Mutating a Minibinder Against Ribosomal Protein uL18

The binder covered a patch of β-sheet and neighbouring loops on large ribosomal subunit protein uL18, a surface where hydrophobic side chains lay among polar and positively charged ones. The starting design was a 72-residue minibinder that met this surface mainly through its first two helices.

Target sequence: MSANSRRQATISRHKRIRKGLSGTADRPRLSIYRSNNHIVAQVIDDVAKHTLVAASTLESDVRGAVSSTANSEASAKVGALIAERAIAKGITKVVFDRGGNLYHGRVQALAEAAREAGLEF

Starting binder sequence: SEFEAMQVLLILIEILARAPEKGETISNYKDLLGMVEDAEEGISPDNVEYQEKARKAKAEIRRQIAELKRQQ

Structure prediction before any mutation:
Amino acid sequence: MSANSRRQATISRHKRIRKGLSGTADRPRLSIYRSNNHIVAQVIDDVAKHTLVAASTLESDVRGAVSSTANSEASAKVGALIAERAIAKGITKVVFDRGGNLYHGRVQALAEAAREAGLEF
Amino acid sequence: SEFEAMQVLLILIEILARAPEKGETISNYKDLLGMVEDAEEGISPDNVEYQEKARKAKAEIRRQIAELKRQQ
Repeated sequence: MSANSRRQATISRHKRIRKGLSGTADRPRLSIYRSNNHIVAQVIDDVAKHTLVAASTLESDVRGAVSSTANSEASAKVGALIAERAIAKGITKVVFDRGGNLYHGRVQALAEAAREAGLEF
Repeated sequence: SEFEAMQVLLILIEILARAPEKGETISNYKDLLGMVEDAEEGISPDNVEYQEKARKAKAEIRRQIAELKRQQ
């Protein structure tokens, strides 16, 4: 067994342990990906394995509306935007997956704005 | 998960495809580069298709940065 095969087996075992969060078409998963300067939100159907909607600070409309892409204001705008897009597609109920991020700061701001815009989780 | 990293990479590629027409800045291209590199780390080395997508995206980002620096 090659080194890559052993590494893949280790990665698979780790992800099995964290498999408790999964989205379906009826209640998709709101997933957060955060870098130093940006945040990306996705609403994912894990059964179909595709993203239903996405929003991020990388979008020009979001960047143009904020003084910084790295602050809580920008994350709140992404939260409102992902919620509006999800609701436009008939999605109101999601499972929130903070993706290993602490529920604090930018992640909290995104989640609270998404709730205020009408997402249930 | 590898699926999440793959989906982030597709989002970044779509943004990158539209970046020249939106007048994207060097600073934002550098941010895109870092995000592509982070997504690549979450993707299996054996996932040849997505590893190639990551390589192509990084090459395009670097090309755009070089072009913008030449215009300065």

Every structure and outcome described here was computed, and none was measured in the laboratory. Each round made one or more mutations in the running best and was compared with it. Residues of uL18 are marked as the target's, and all others belong to the binder.

1. The first round combined E24K and S44A, both in loops. E24 had formed a salt bridge with target R63, while S44 had no lasting contact. Predicted affinity was essentially unchanged, and the starting design remained the running best. Neither new residue engaged the target, which suggested that this salt bridge contributed little, as is common for ion pairs on flexible loops.

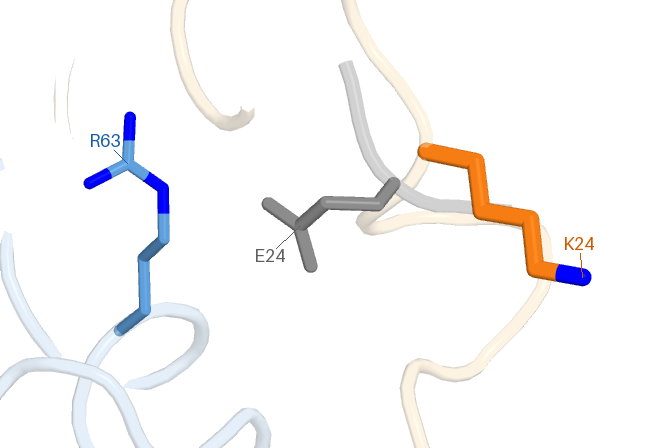
The E24K mutation near target R63, with the old side chain in gray, the new one in orange and the target residue in blue. In every panel, a dashed line is a polar contact in that particular model; the text counts only contacts that most of the models share.

2. P45S replaced a loop proline that had no steady partner on the target. The variant ranked about level with the running best and was set aside. S45 also stayed clear of the interface, and the loss of a contact between I11 and target A54 had no evident cost.

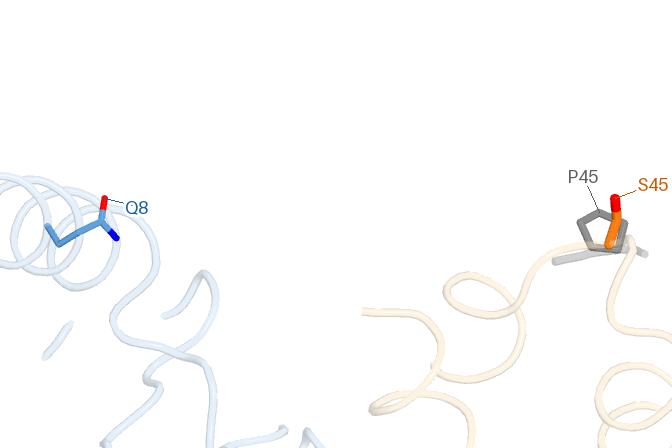
The P45S mutation, shown with target Q8.

3. V8L and K22D were made together in helix 1. V8 had rested against target Y33, and K22 had only grazed target S60. Predicted affinity rose sharply, and the variant became the running best. L8 reached both Y33 and V40 of the target, whereas D22 made no steady contact. The binder also shifted: E4 met target I44, I11 left target Q42, and Q7 traded its hydrogen bond to target T51 for packing against target Q42 and T51. The longer leucine plausibly filled the hydrophobic patch better, although its effect could not be separated from the charge reversal.

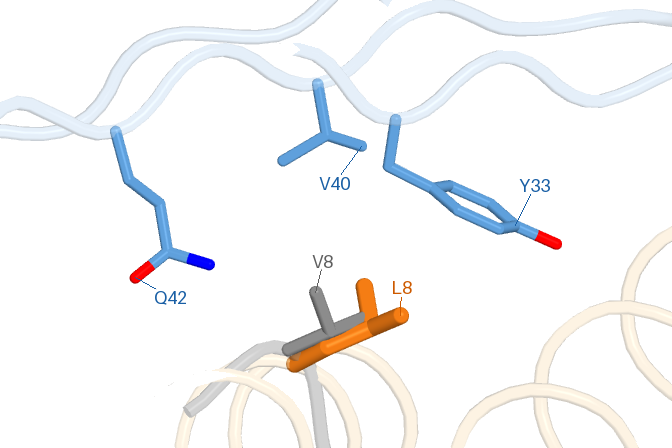
The V8L mutation beside target Y33, V40 and Q42.

4. N28Q lengthened a helix 2 side chain that had hydrogen-bonded to target N37. This design ranked lower and was dropped. Q28 merely brushed target R63, and D31 lost its hydrogen bond to the backbone of target N36. The extra methylene probably carried the amide out of register with this target loop.

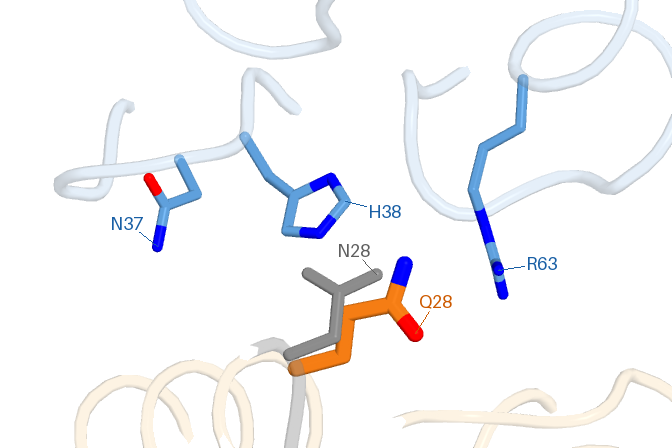
The N28Q mutation with target N37, H38 and R63.

5. This round paired F3L with D38Y. F3 had lain against target I44, K49 and H50, and D38 had touched and hydrogen-bonded to target Y33. Predicted affinity fell steeply, so neither mutation was kept. L3 retained only target K49, while Y38 touched target Y33 without the hydrogen bond. The smaller hydrophobic surface, the missing polar bond or both could have been responsible.

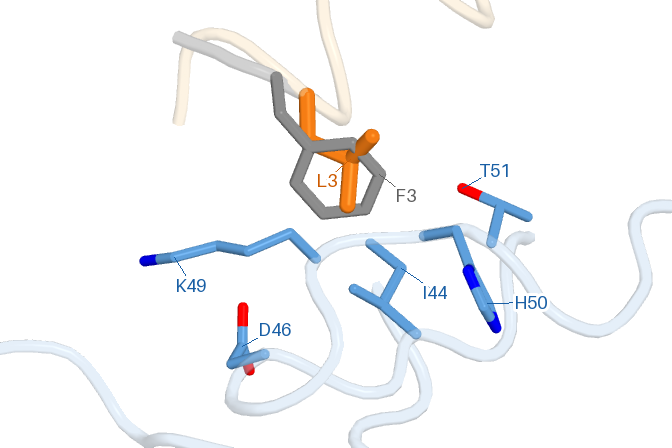
The F3L mutation among target I44, D46, K49, H50 and T51.

6. E4S was combined with N28L. E4 had formed a salt bridge with target R29, hydrogen-bonded to target S31 and touched target I44, while N28 had bonded to target N37. The pair ranked higher and was carried forward. S4 hydrogen-bonded to target R29, and L28 lightly touched target L58 and R63. Hydrogen bonds also returned between Q7 and target T51 and between D31 and target N37. Serine may have held the arginine without bringing a negative charge near target D97, as E4 had done in several models, but neither mutation was tested alone.

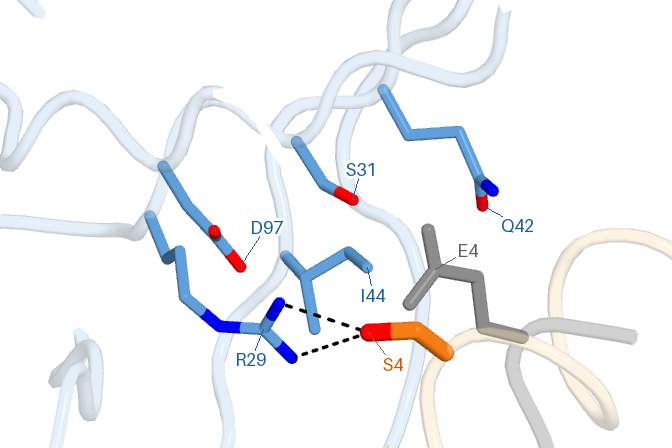
The E4S mutation with target R29, S31, Q42, I44 and D97.

7. S1Q and L8Y came next. S1 had made no steady contact, and L8 had sat against target Y33 and V40. Predicted affinity fell, leaving the running best in place. Q1 skimmed target L21, R29 and D97. Y8 kept the leucine's partners and I11 gained target V40, but M35 lost target Y33. The bulkier ring may have fitted the patch less well, though this round alone could not assign the blame.

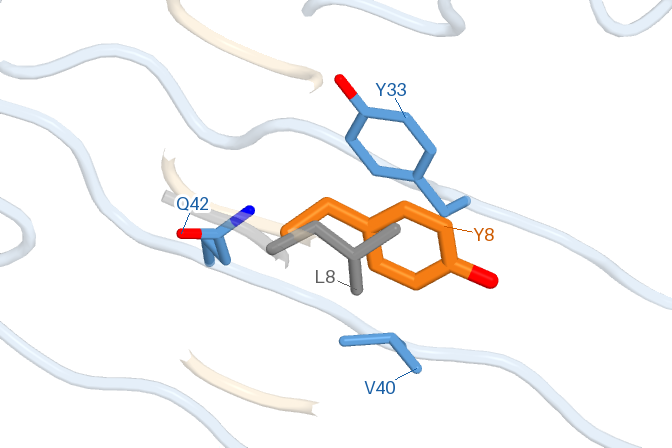
The L8Y mutation beside target Y33, V40 and Q42.

8. S4Y put a large aromatic residue in place of the serine that had hydrogen-bonded to target R29. The variant ranked far lower and was discarded. Y4 lay against target Y33 and bonded to the backbone of target I32 and Y33, leaving the arginine behind. These new contacts apparently could not repay the lost bond or the cost of accommodating the ring.

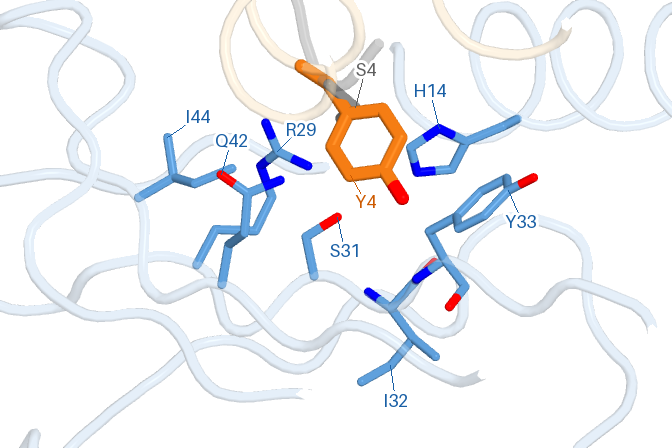
The S4Y mutation with target H14, R29, S31, I32, Y33, Q42 and I44.

9. L28D introduced a charge where leucine had made only glancing contact with target L58 and R63. A large fall in predicted affinity followed, and L28 stayed. D28 formed a salt bridge with target R63, but D31 lost its hold on target H38, and L32 parted from target L58. One possible reason was that a carboxylate placed near both E24, already paired with that arginine, and D31 crowded like charges and unsettled helix 2.

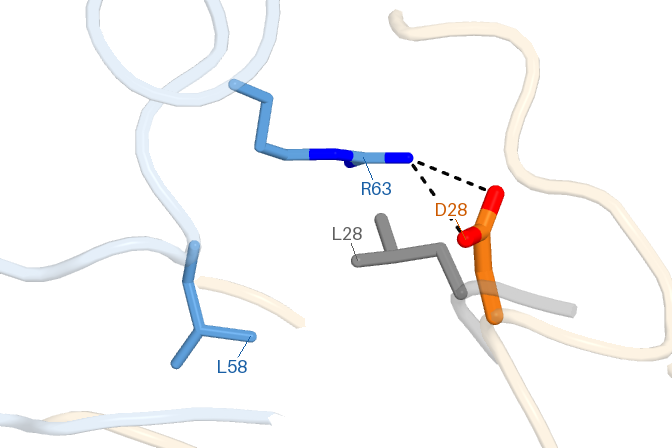
The L28D mutation near target L58 and R63.

10. L8Y was now made alone, again replacing the leucine that contacted target Y33 and V40. It ranked lower and was not retained. Y8 touched the same residues, and I11 again gained target V40. Tyrosine was therefore unfavorable even without S1Q. The contacts did not explain why, although the shape or polarity of the ring may have suited the site less well than leucine.

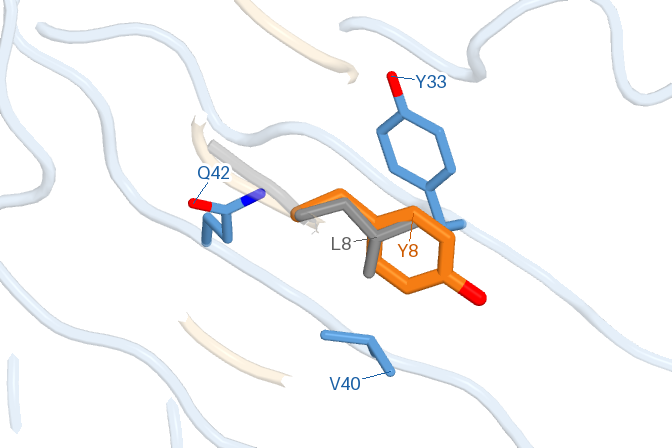
The single L8Y mutation with target Y33, V40 and Q42.

11. Q7I and E24R altered two polar contacts, the hydrogen bond from Q7 to target T51 and the salt bridge from E24 to target R63. Predicted affinity fell, and both mutations were dropped. I7 leaned on target I44, R24 found no steady partner, and the binder shifted, with L8 losing target V40. Because a similar charge reversal at position 24 had been tolerated in round 1, removal of the glutamine was the likelier cause.

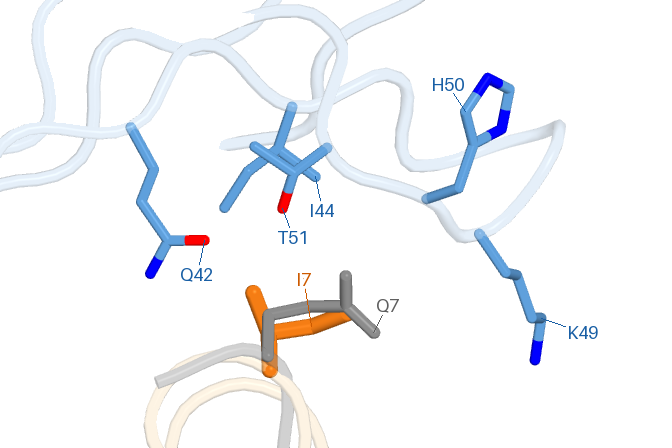
The Q7I mutation among target Q42, I44, K49, H50 and T51.

12. L32Y enlarged a helix 2 residue that had nestled against target L58. The design ranked far below the running best and was rejected. Y32 still touched target L58, so the contacts offered no clear explanation. A rigid, hydroxyl-bearing ring may simply have been hard to fit into a space suited to leucine.

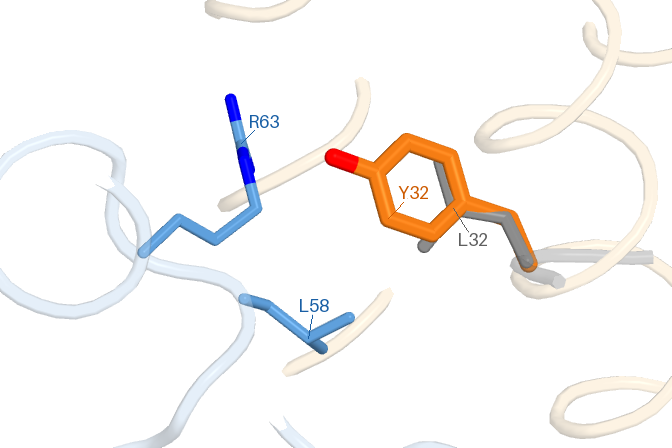
The L32Y mutation beside target L58 and R63.

13. L12P changed a helix 1 residue that had scarcely reached target L58. Predicted affinity fell greatly, and the leucine was kept. P12 made no steady contact, the binder moved, and both the bond from Q7 to target T51 and the packing of L32 against target L58 disappeared. Proline lacks the backbone amide hydrogen that a helix uses, so it probably distorted the scaffold supporting other interface residues.

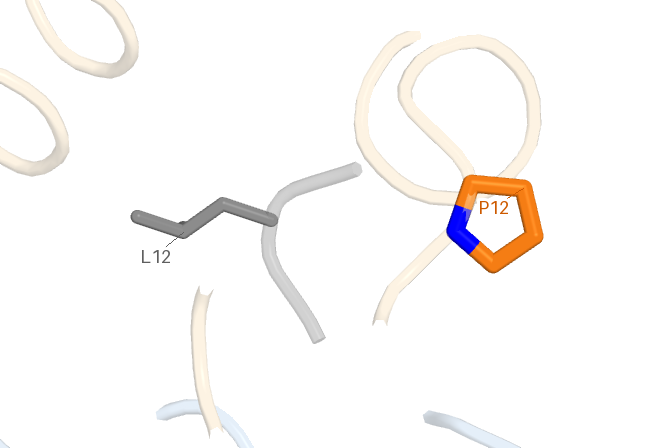
The L12P mutation, with the old binder laid onto the new pose and no target residue close enough to be drawn.

14. L8F and D31N changed both helices at once. L8 had contacted target Y33 and V40, and D31 had lain against and hydrogen-bonded to target N37 and H38. The variant ranked far lower and was abandoned. It could not be placed reliably on the target, so no new contacts could be described. An aromatic ring at position 8 had already proved unfavorable, and neutralizing D31 may have weakened its hydrogen bonds, but their shares remained unknown.

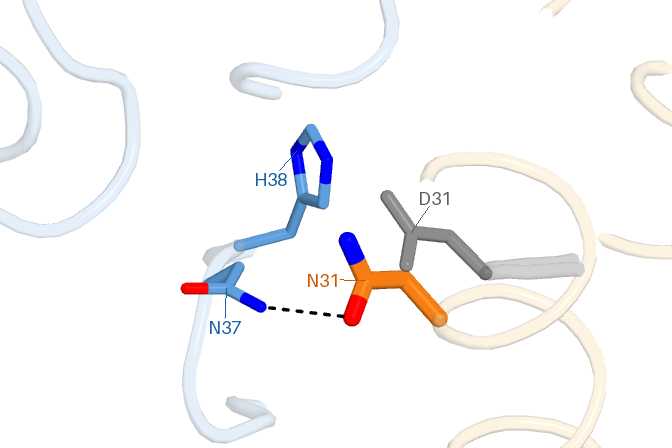
The D31N mutation with target N37 and H38.

15. I11T placed a smaller, polar side chain where isoleucine had pressed against target Q42. Predicted affinity rose, making this the running best. T11 hydrogen-bonded to target Q42, and Q7 gained a backbone hydrogen bond to the same residue, contact with target H50 and a bond to the backbone of target T51. Giving the target's amide a polar partner seemed to organize a network that outweighed the loss of contact between L32 and target L58.

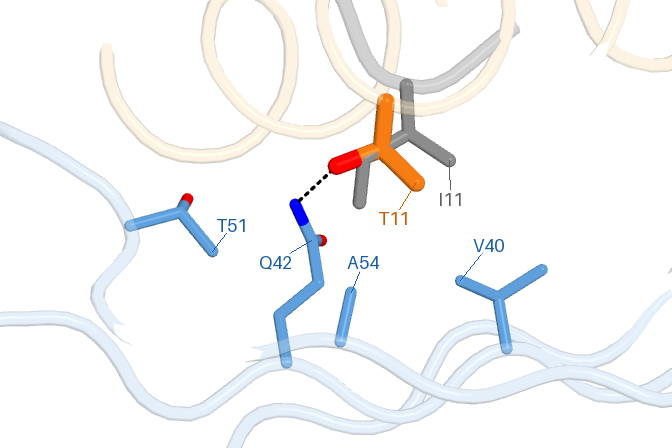
The I11T mutation with target V40, Q42, T51 and A54.

16. E24A, L28D and K30E were introduced together. E24 had formed a salt bridge with target R63, L28 had by now settled against that arginine, and K30 had no steady contact. The combination ranked higher and became the running best. D28 took over the salt bridge, hydrogen-bonded to target H38 and touched target L58, while A24 only grazed the arginine and E30 stayed free. T11, I15 and D22 gained packing against target Q42, V40 and E59, respectively. In exchange, L8 left target V40, M35 left target L58, and D31 lost its bond to target H38. The contrast with round 9 suggested that D28 was useful once E24 no longer competed for the arginine, although K30E and the earlier I11T could also have mattered.

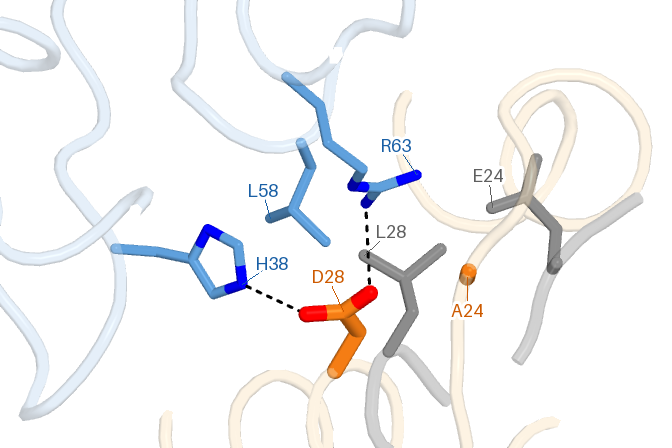
The L28D and E24A mutations near target H38, L58 and R63.

17. F3Q, Q7N and T11Q altered one face of helix 1. F3 had covered target I44, D46 and K49, Q7 had engaged target Q42, H50 and T51, and T11 had hydrogen-bonded to target Q42. Predicted affinity fell sharply, and none of the mutations was kept. Q3 touched only target K49, N7 lay against target I44, and Q11 met target Q42 and A54 without a hydrogen bond. D22 also lost its bond to the backbone of target S60. The loss of both aromatic packing and the polar network probably accounted for the fall, though no single mutation could be blamed.

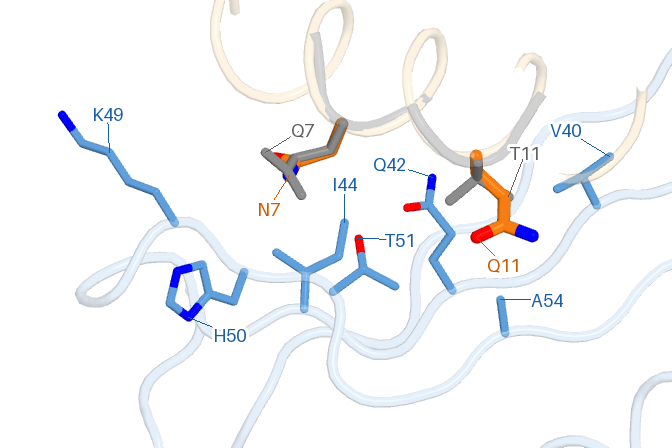
The Q7N and T11Q mutations with target V40, Q42, I44, K49, H50, T51 and A54.

The best design overall came from round 16. It ranked far higher than the start, had a confidently predicted interface, and differed from the starting sequence by E4S, V8L, I11T, K22D, E24A, N28D and K30E.

Final binder sequence: SEFSAMQLLLTLIEILARAPEDGATISDYEDLLGMVEDAEEGISPDNVEYQEKARKAKAEIRRQIAELKRQQ

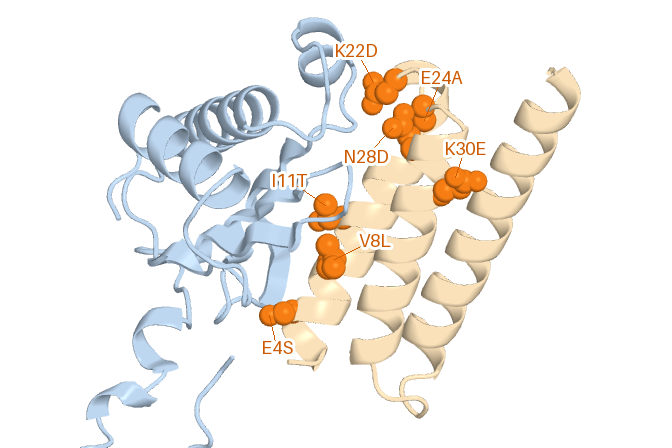
The whole final complex, with the target in pale blue, the binder in pale orange and the side chains that differ from the start as orange spheres.

Along helix 1, the predictions favored a mixture of hydrophobic and closely fitted polar side chains. Phenylalanine at position 3 covered target I44 and K49, and leucine at position 8 met target Y33. A small polar residue at position 4 bonded to target R29, while glutamine at 7 and threonine at 11 supplied hydrogen bonds to target T51 and Q42. Farther along, I15 rested on target V40 and L58, and D22 bonded to target S60.

On helix 2, the predictions favored aspartate at position 28 facing target H38 and R63, but only in a design that had also given up E24. They retained aspartate at 31 against the target loop from S35 to H38, leucine at 32 against target L58, and aspartate at 38 bonded to target Y33. M35 also lay against target Y33 but, like I15, was never varied, and the preferences at positions 3, 7, 22, 31 and 38 rested on combined mutations. The predictions disfavored aromatic rings at positions 4, 8 and 32, proline within helix 1, and changes that stripped helix 1 of its aromatic packing and hydrogen bonds.